Side-chain changes in a nanobody designed against a Weissella minor protein

The target was the DUF3467 domain-containing protein of Weissella minor.

Target sequence: MGMKIEKTTQFSADLKIDEESTSFVTFSGTVDADGKPNVNFYISDMAIYMAHTNEFMSAFTKFQSEVFDYSNEMLKKETPSKEA

Starting nanobody, numbered sequentially along the chain: QVQLVESGGGLVQPGGSLRLSCAASGFTVSTAFIAWFRQAPGKEREGVSWLFGPNGGTTYVDSVKDRFTISRHNANNTVYLQMNMLKPEDTAIYYCAASDPKQGGISQGAYAYWGQGTQVTVSS

The two are predicted to dock like this:
Amino acid sequence: MGMKIEKTTQFSADLKIDEESTSFVTFSGTVDADGKPNVNFYISDMAIYMAHTNEFMSAFTKFQSEVFDYSNEMLKKETPSKEA
Amino acid sequence: QVQLVESGGGLVQPGGSLRLSCAASGFTVSTAFIAWFRQAPGKEREGVSWLFGPNGGTTYVDSVKDRFTISRHNANNTVYLQMNMLKPEDTAIYYCAASDPKQGGISQGAYAYWGQGTQVTVSS
Repeated sequence: MGMKIEKTTQFSADLKIDEESTSFVTFSGTVDADGKPNVNFYISDMAIYMAHTNEFMSAFTKFQSEVFDYSNEMLKKETPSKEA
Repeated sequence: QVQLVESGGGLVQPGGSLRLSCAASGFTVSTAFIAWFRQAPGKEREGVSWLFGPNGGTTYVDSVKDRFTISRHNANNTVYLQMNMLKPEDTAIYYCAASDPKQGGISQGAYAYWGQGTQVTVSS
């Protein structure tokens, strides 16, 4: 009889015109227990999205990099702790 | 109702070029989120190129960057993948995929509609 606890890291971000606005795109990312990354998005306001596709691509690239960098760090050897 | 049909695959020598076509029906490509995926023998299907909507940017997996170009032709409701400087490791079945409206992503799970695939073989 046994149990294995697996962890999944979740990332989220909202893309907004400004701090006071509701988001027009929501990003969701995960890194599963095997270190496999995934990135998805949902567009809640298509008209704003179509007017700001350059901003979308910049945000998407940044969000994807965060998720994939975490995945790469997770797959590396454990980082040794060094005393100064 | 939604259909995607790939064509343009074939046998090509290393360094050669091919242009794949993805003819769409039941929706318009001008506002769609469309991607090309490929599956080599014995491997998992992987994303190759993504097209993000009407004014949208494109992105590519690193291994094909600067060699492959995704584009669309709205009048024919068709998406293309221009593949240049082809290598033996590009050998695969290539699939065109589209998402449901307002959503997309990097992995195949983000895409609801798929074509039948077209074979690309790069060999001397």

All structures and binding changes described here were computed predictions, not experimental observations.

The first candidate was G57R+G105Y+I106D. Binder Gly57 grazed target Met57, Gly105 skirted the target's Val39–Phe41 strand, and Ile106 paired its backbone with target Val39 while resting against Phe60 and Gln64. According to the model, the changes likely weakened binding greatly. No reliable pose emerged, perhaps because of crowding at the strand or charge beside Phe60. The starting sequence remained the working design, which only an improved candidate could replace.

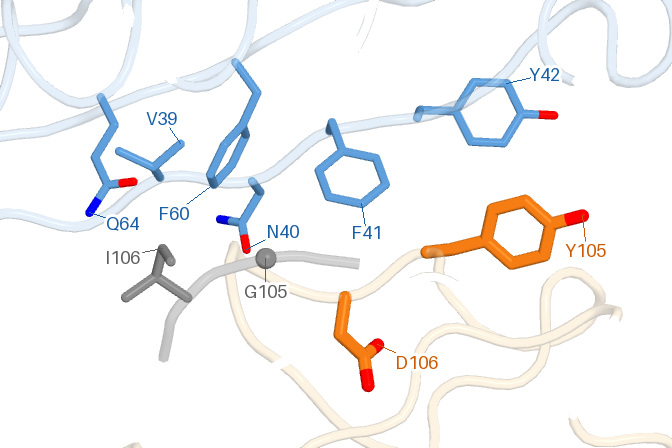
G105Y and I106D overlaid on the earlier pose near target Val39–Tyr42, Phe60 and Gln64, with old side chains gray, new ones orange and target residues blue. The close-ups each come from a single predicted structure, whose polar contacts are dashed; the text follows the consensus of the predictions, so the two can differ.

P54A+I106Y changed binder Pro54, which lay against target Met50, together with Ile106. The predicted grip loosened. Ala54 only brushed Met50, while Tyr106 kept isoleucine's partners, so the ring apparently added little.

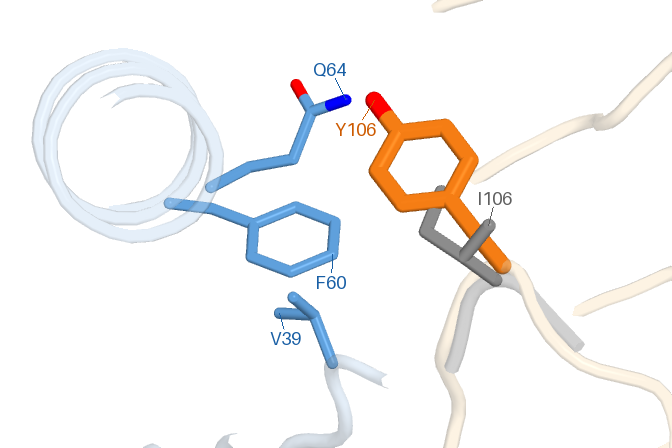
I106Y with target Val39, Phe60 and Gln64.

P54I+G56S+S107M altered Pro54, the noncontacting Gly56, and Ser107, which hydrogen-bonded to target Asn38. This binder was predicted to hold more loosely than the working design. Ile54 reached target Met50 and Thr53, and Ser56 found no partner. Met107 merely leaned on Asn38, and the lost hydrogen bond may have outweighed the added packing.

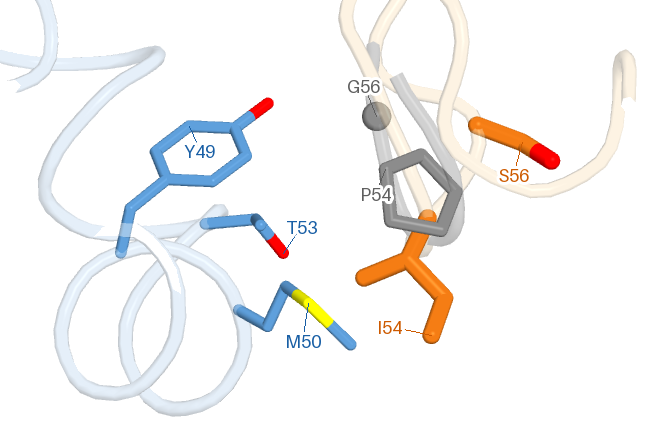
P54I and G56S with target Tyr49, Met50 and Thr53.

In T58V+G104M, binder Thr58 had grazed target Met57, and Gly104 had paired its backbone with target Phe41. The changes seemed to hurt predicted binding. Val58 still grazed Met57, and Met104 kept the pairing and added packing against Phe41, so the contacts did not explain the decline.

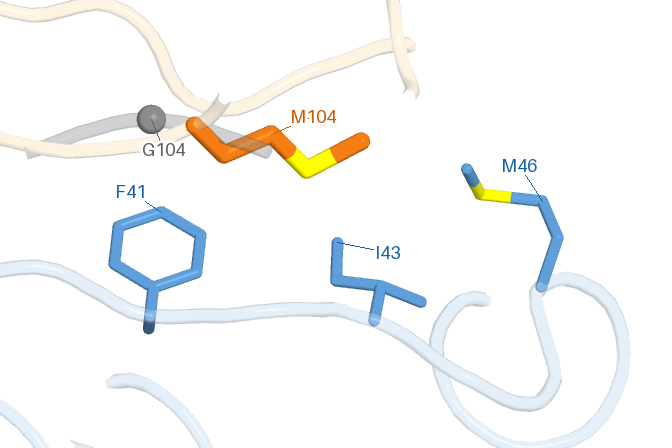
G104M with target Phe41, Ile43 and Met46.

F33Y+F52E changed two binder rings: Phe33 nestled against target Phe41, Ile43 and Tyr49, and Phe52 against Phe41, Phe56, Met57 and Phe60. The model indicated much weaker binding, with no dependable pose. A carboxylate among these nonpolar residues would probably be costly, since it must shed water without finding a countercharge.

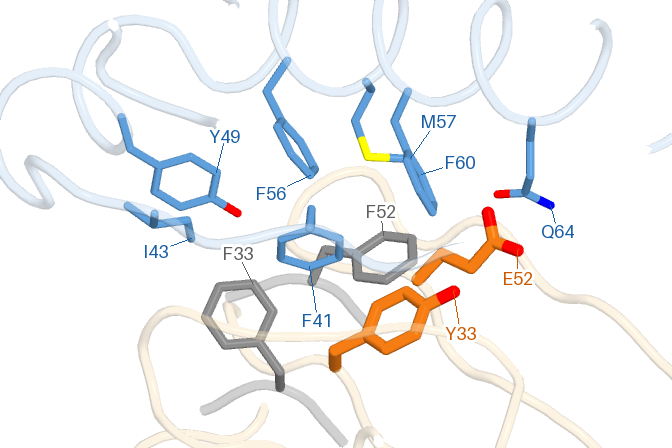
F33Y and F52E with target Phe41, Ile43, Tyr49, Phe56, Met57 and Phe60.

Q103M+G105M replaced binder Gln103, lightly touching target Phe41 and Tyr42, and the strand-side Gly105. The predicted grip loosened sharply, and the binder could not be placed reliably. Position 105 may have lacked room for a side chain.

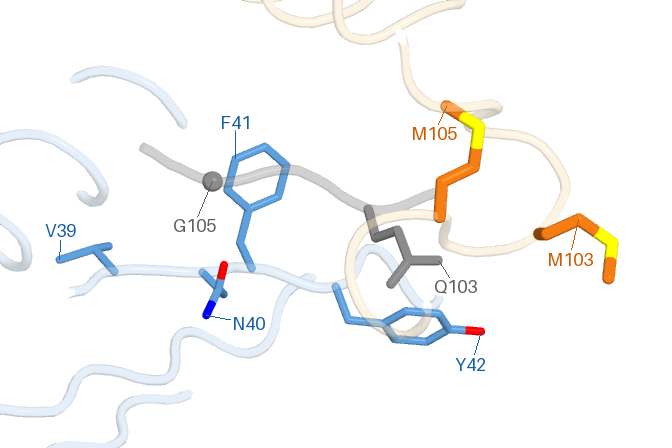
G105M and Q103M overlaid on the earlier pose beside target Val39–Tyr42.

T58I+I106F revisited binder Thr58, near target Met57, and Ile106, paired with target Val39. The modelled hold was looser than the working design's. Ile58 made no lasting contact. Phe106 still met target Phe60 and Gln64 but lost the backbone bond, suggesting that a ring fitted this strand position poorly.

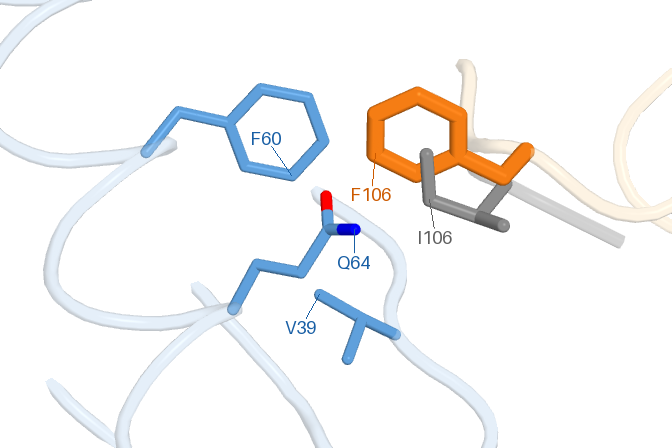
I106F with target Val39, Phe60 and Gln64.

P101G+K102W+A110V lay within the binder's CDR3 loop. Pro101 had no steady partner, Lys102 paired its backbone with target Ile43 and lay against Ile43 and Met46, and Ala110 grazed target Asn40. The combination appeared to help predicted binding and became the working design. Trp102 kept lysine's contacts, plausibly suiting those nonpolar neighbors better, Gly101 brushed the same residues, and Val110 settled against Asn40. Elsewhere, binder Gln103 met target Tyr42 and binder Asn55 gained hydrogen bonds to target Thr53 and Asn54, while Ile106 left target Phe60 and Ser107 lost its bond to Asn38. No single change could be credited.

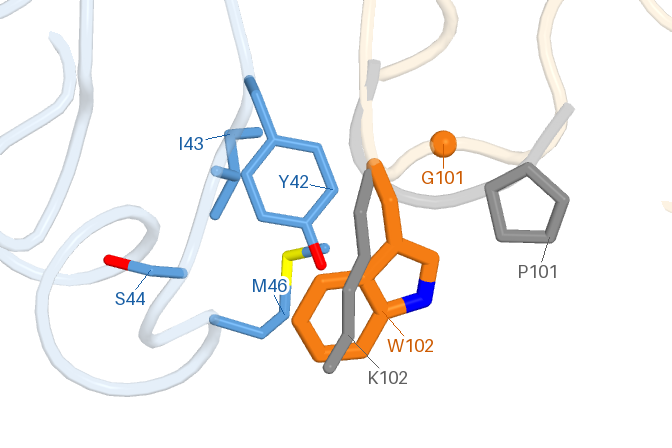
K102W and P101G with target Tyr42, Ile43, Ser44 and Met46.

G101L+G105S gave side chains to binder Gly101, near target Ile43 and Met46, and Gly105, beside the target strand. By the model's account, binding likely fell steeply. No trustworthy pose remained, hinting that even serine was too much at 105, although Leu101 could have been responsible.

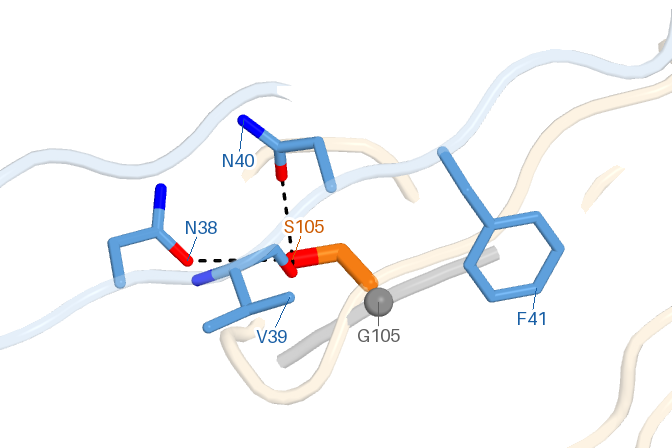
G105S beside target Asn38–Phe41.

G101P+Q103E restored the binder's proline near target Ile43 and Met46 and replaced Gln103, which rested on target Tyr42. The predicted grip neither tightened nor loosened, and the working design stayed. Glu103 only grazed Phe41 and Tyr42, while binder Trp102 shifted from Ile43 and Met46 onto Tyr42, perhaps compensating. Glycine at 101 seemed dispensable.

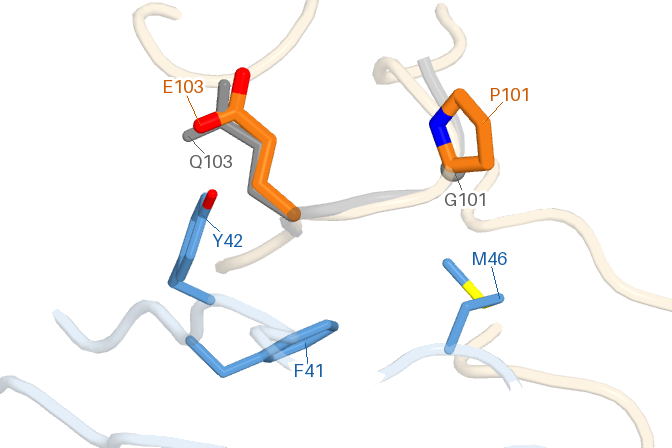
Q103E and G101P with target Phe41, Tyr42 and Met46.

F33Y+S107D changed binder Phe33, set against target Phe41, Ile43 and Tyr49, and Ser107, now only skimming target Asn38–Asn40. The candidate was expected to hold more loosely than the working design. Tyr33 hydrogen-bonded to Tyr49 but left Ile43, and Asp107's backbone bonded to Asn38 and Asn40. The new polar contacts may not have repaid the lost nonpolar packing.

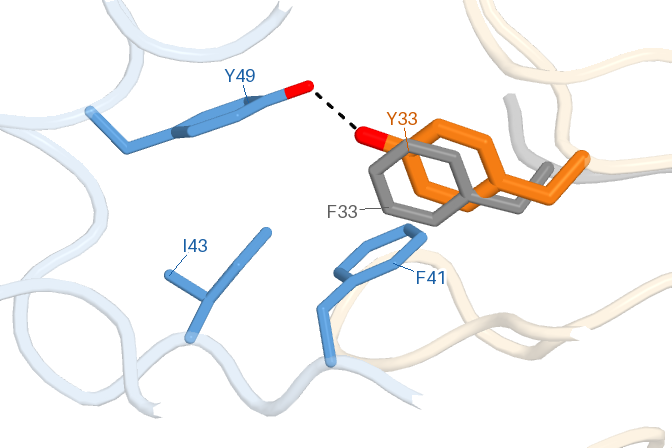
F33Y with target Phe41, Ile43 and Tyr49.

F33W+G104D approached target Phe41 through both binder Phe33, which touched it, and Gly104, which paired with its backbone. The changes appeared to damage predicted binding badly, leaving no credible pose. Either the larger ring or the charge could have disrupted this nonpolar region.

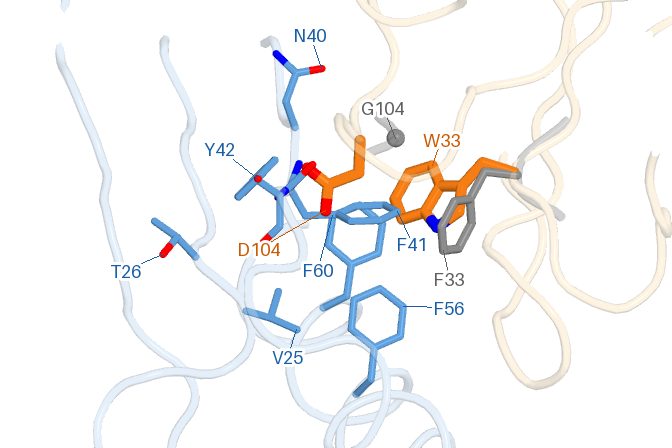
F33W and G104D overlaid on the earlier pose near target Asn40–Tyr42, Phe56 and Phe60.

In T31H+F52P+P54A, binder Thr31 had grazed target Met50, Phe52 had contacted target Phe41 and Phe60, and Pro54 had rested on target Thr53. The model suggested essentially unchanged binding, so nothing was carried forward. His31 still grazed Met50, Ala54 brushed Tyr49, and Pro52 met Met57 and Phe60. Position 52 apparently tolerated a nonaromatic, nonpolar residue, though new hydrogen bonds from CDR3 to target Asn38 and Asn40 may have masked a cost.

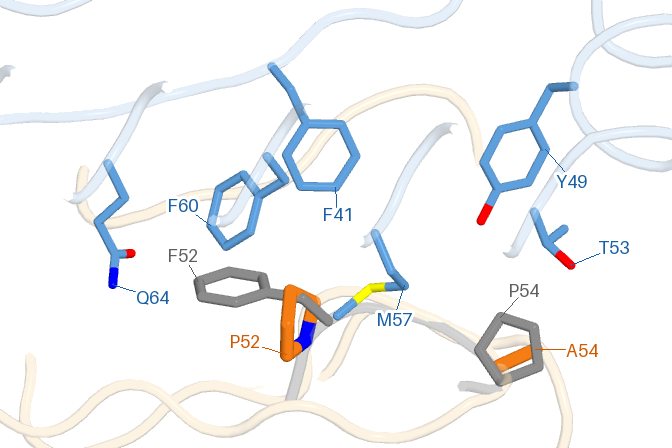
F52P and P54A with target Phe41, Tyr49, Thr53, Met57 and Phe60.

F52E+G104W replaced binder Phe52, against target Phe41 and Phe60, and the backbone-paired Gly104. The computed grip loosened greatly, and no pose was reliable. Buried charge at 52 was again a suspect, as was bulk at 104.

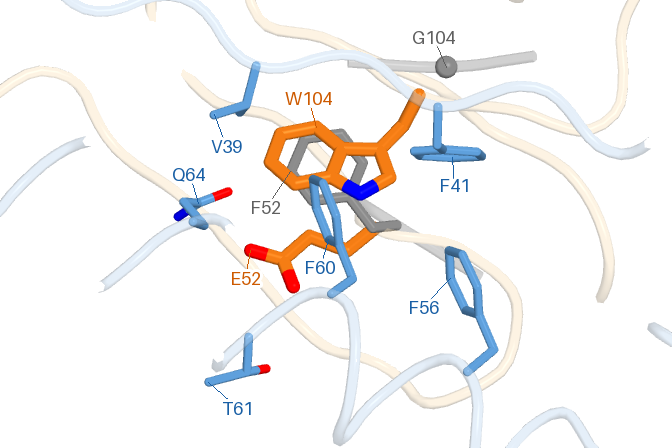
F52E and G104W overlaid on the earlier pose near target Val39, Phe41, Phe56 and Phe60.

W102F+Q103K+I106S altered binder Trp102, on target Ile43 and Met46, Gln103, on Tyr42, and Ile106, now against Asn38, Val39 and Phe68. The predicted hold was looser than the working design's. Phe102 kept its backbone bond but no longer packed against Ile43, and Lys103 stayed on Tyr42. Ser106 exchanged packing for additional hydrogen bonds along Asn38–Asn40. Reduced nonpolar coverage offered a plausible explanation.

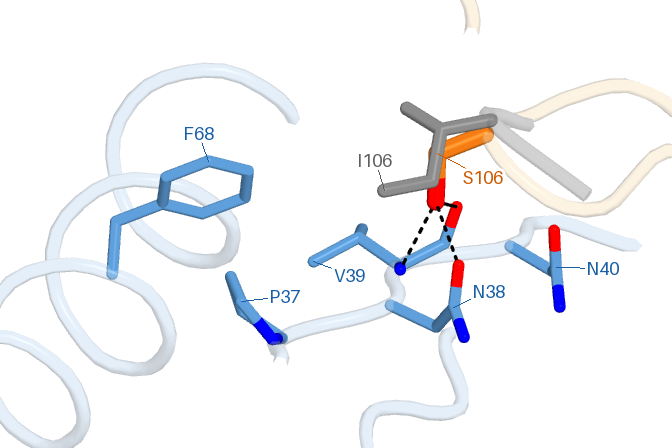
I106S with target Pro37–Asn40 and Phe68.

T59V+I106T changed binder Thr59, hydrogen-bonded to target Gln64, and Ile106, paired with target Val39. The pair seemed to improve predicted binding and became the working design. Val59 lost the Gln64 bond. Thr106 retained backbone pairing and packing with Val39 while adding hydrogen bonds to Asn38 and the Val39 backbone, and binder Ser107 bonded to target Asn40. Threonine, which offers a hydroxyl while keeping isoleucine's strand-favoring branched shape, was the likelier source of the gain.

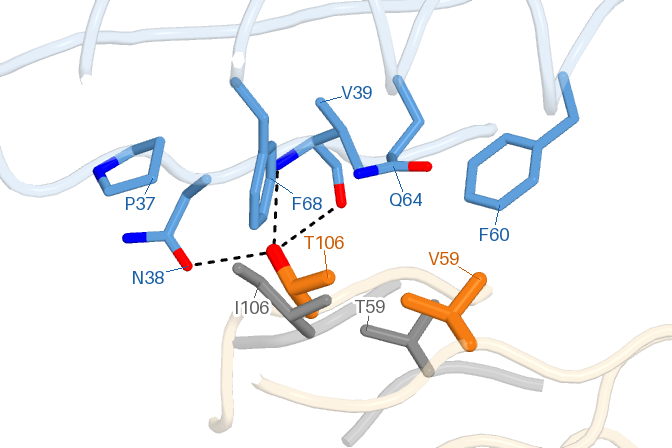
I106T and T59V with target Asn38, Val39, Phe60, Gln64 and Phe68.

F33Y+G104E returned to binder Phe33 and Gly104, both engaged with target Phe41. According to the model, binding likely diminished severely. No dependable pose was found. Because Tyr33 had retained a pose when paired with Asp107, Glu104 was the stronger suspect.

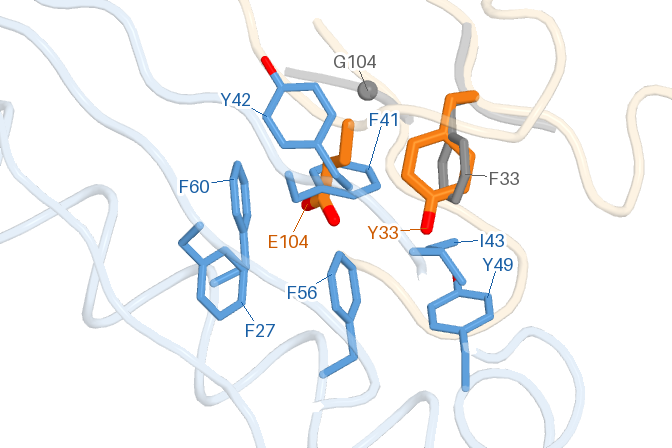
F33Y and G104E overlaid on the earlier pose near target Phe41–Ile43, Tyr49, Phe56 and Phe60.

P54A+V59T changed binder Pro54, on target Thr53, and Val59, which grazed target Phe60 and Gln64. The predicted grip tightened, and the candidate became the working design. Ala54 had no steady partner, whereas Thr59 recovered the hydrogen bond to Gln64. That bond probably helped, since P54A had brought no net gain in earlier combinations.

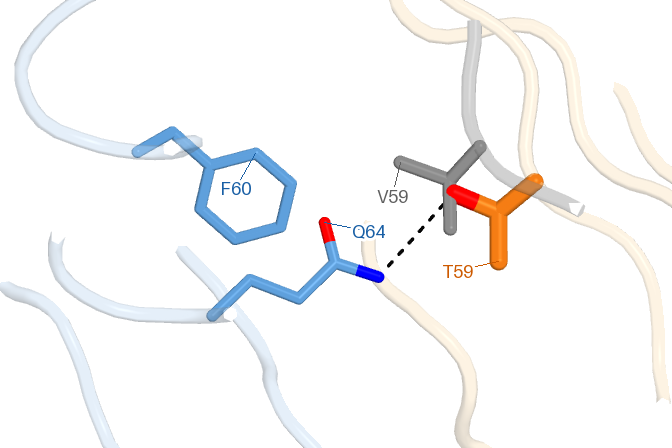
V59T with target Phe60 and Gln64.

This design was the best overall, carrying P54A+P101G+K102W+I106T+A110V, and was predicted to bind far better than the starting nanobody, in a confidently modelled pose.

Final sequence: QVQLVESGGGLVQPGGSLRLSCAASGFTVSTAFIAWFRQAPGKEREGVSWLFGANGGTTYVDSVKDRFTISRHNANNTVYLQMNMLKPEDTAIYYCAASDGWQGGTSQGVYAYWGQGTQVTVSS

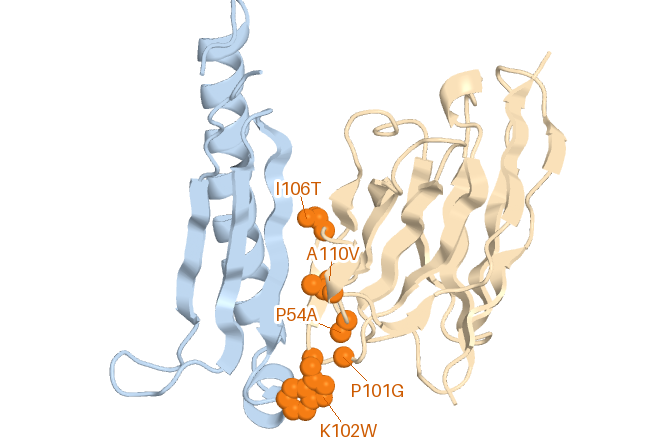
The whole final complex, with the target pale blue, the binder pale orange and side chains differing from the start as orange spheres.

The predictions favored a binder whose CDR3 ran along the target strand, with positions 102, 104 and 106 pairing their backbones with target Ile43, Phe41 and Val39. The preferred side chains followed the strand's chemistry: tryptophan at 102 against Ile43 and Met46, small hydroxyl-bearing residues at 106 and 107 toward Asn38 and Asn40, and valine at 110 against Asn40 and Tyr42. Outside CDR3, they favored phenylalanine at 33 against target Phe41, Ile43 and Tyr49, a nonpolar residue at 52 against Met57 and Phe60, and threonine at 59 to bond with Gln64.

Every candidate that replaced binder Gly104, Gly105 or Phe33, introduced glutamate at 52, or put a ring or charge at 106 had weaker predicted binding. Since changes always came in groups, these were patterns to avoid rather than isolated effects.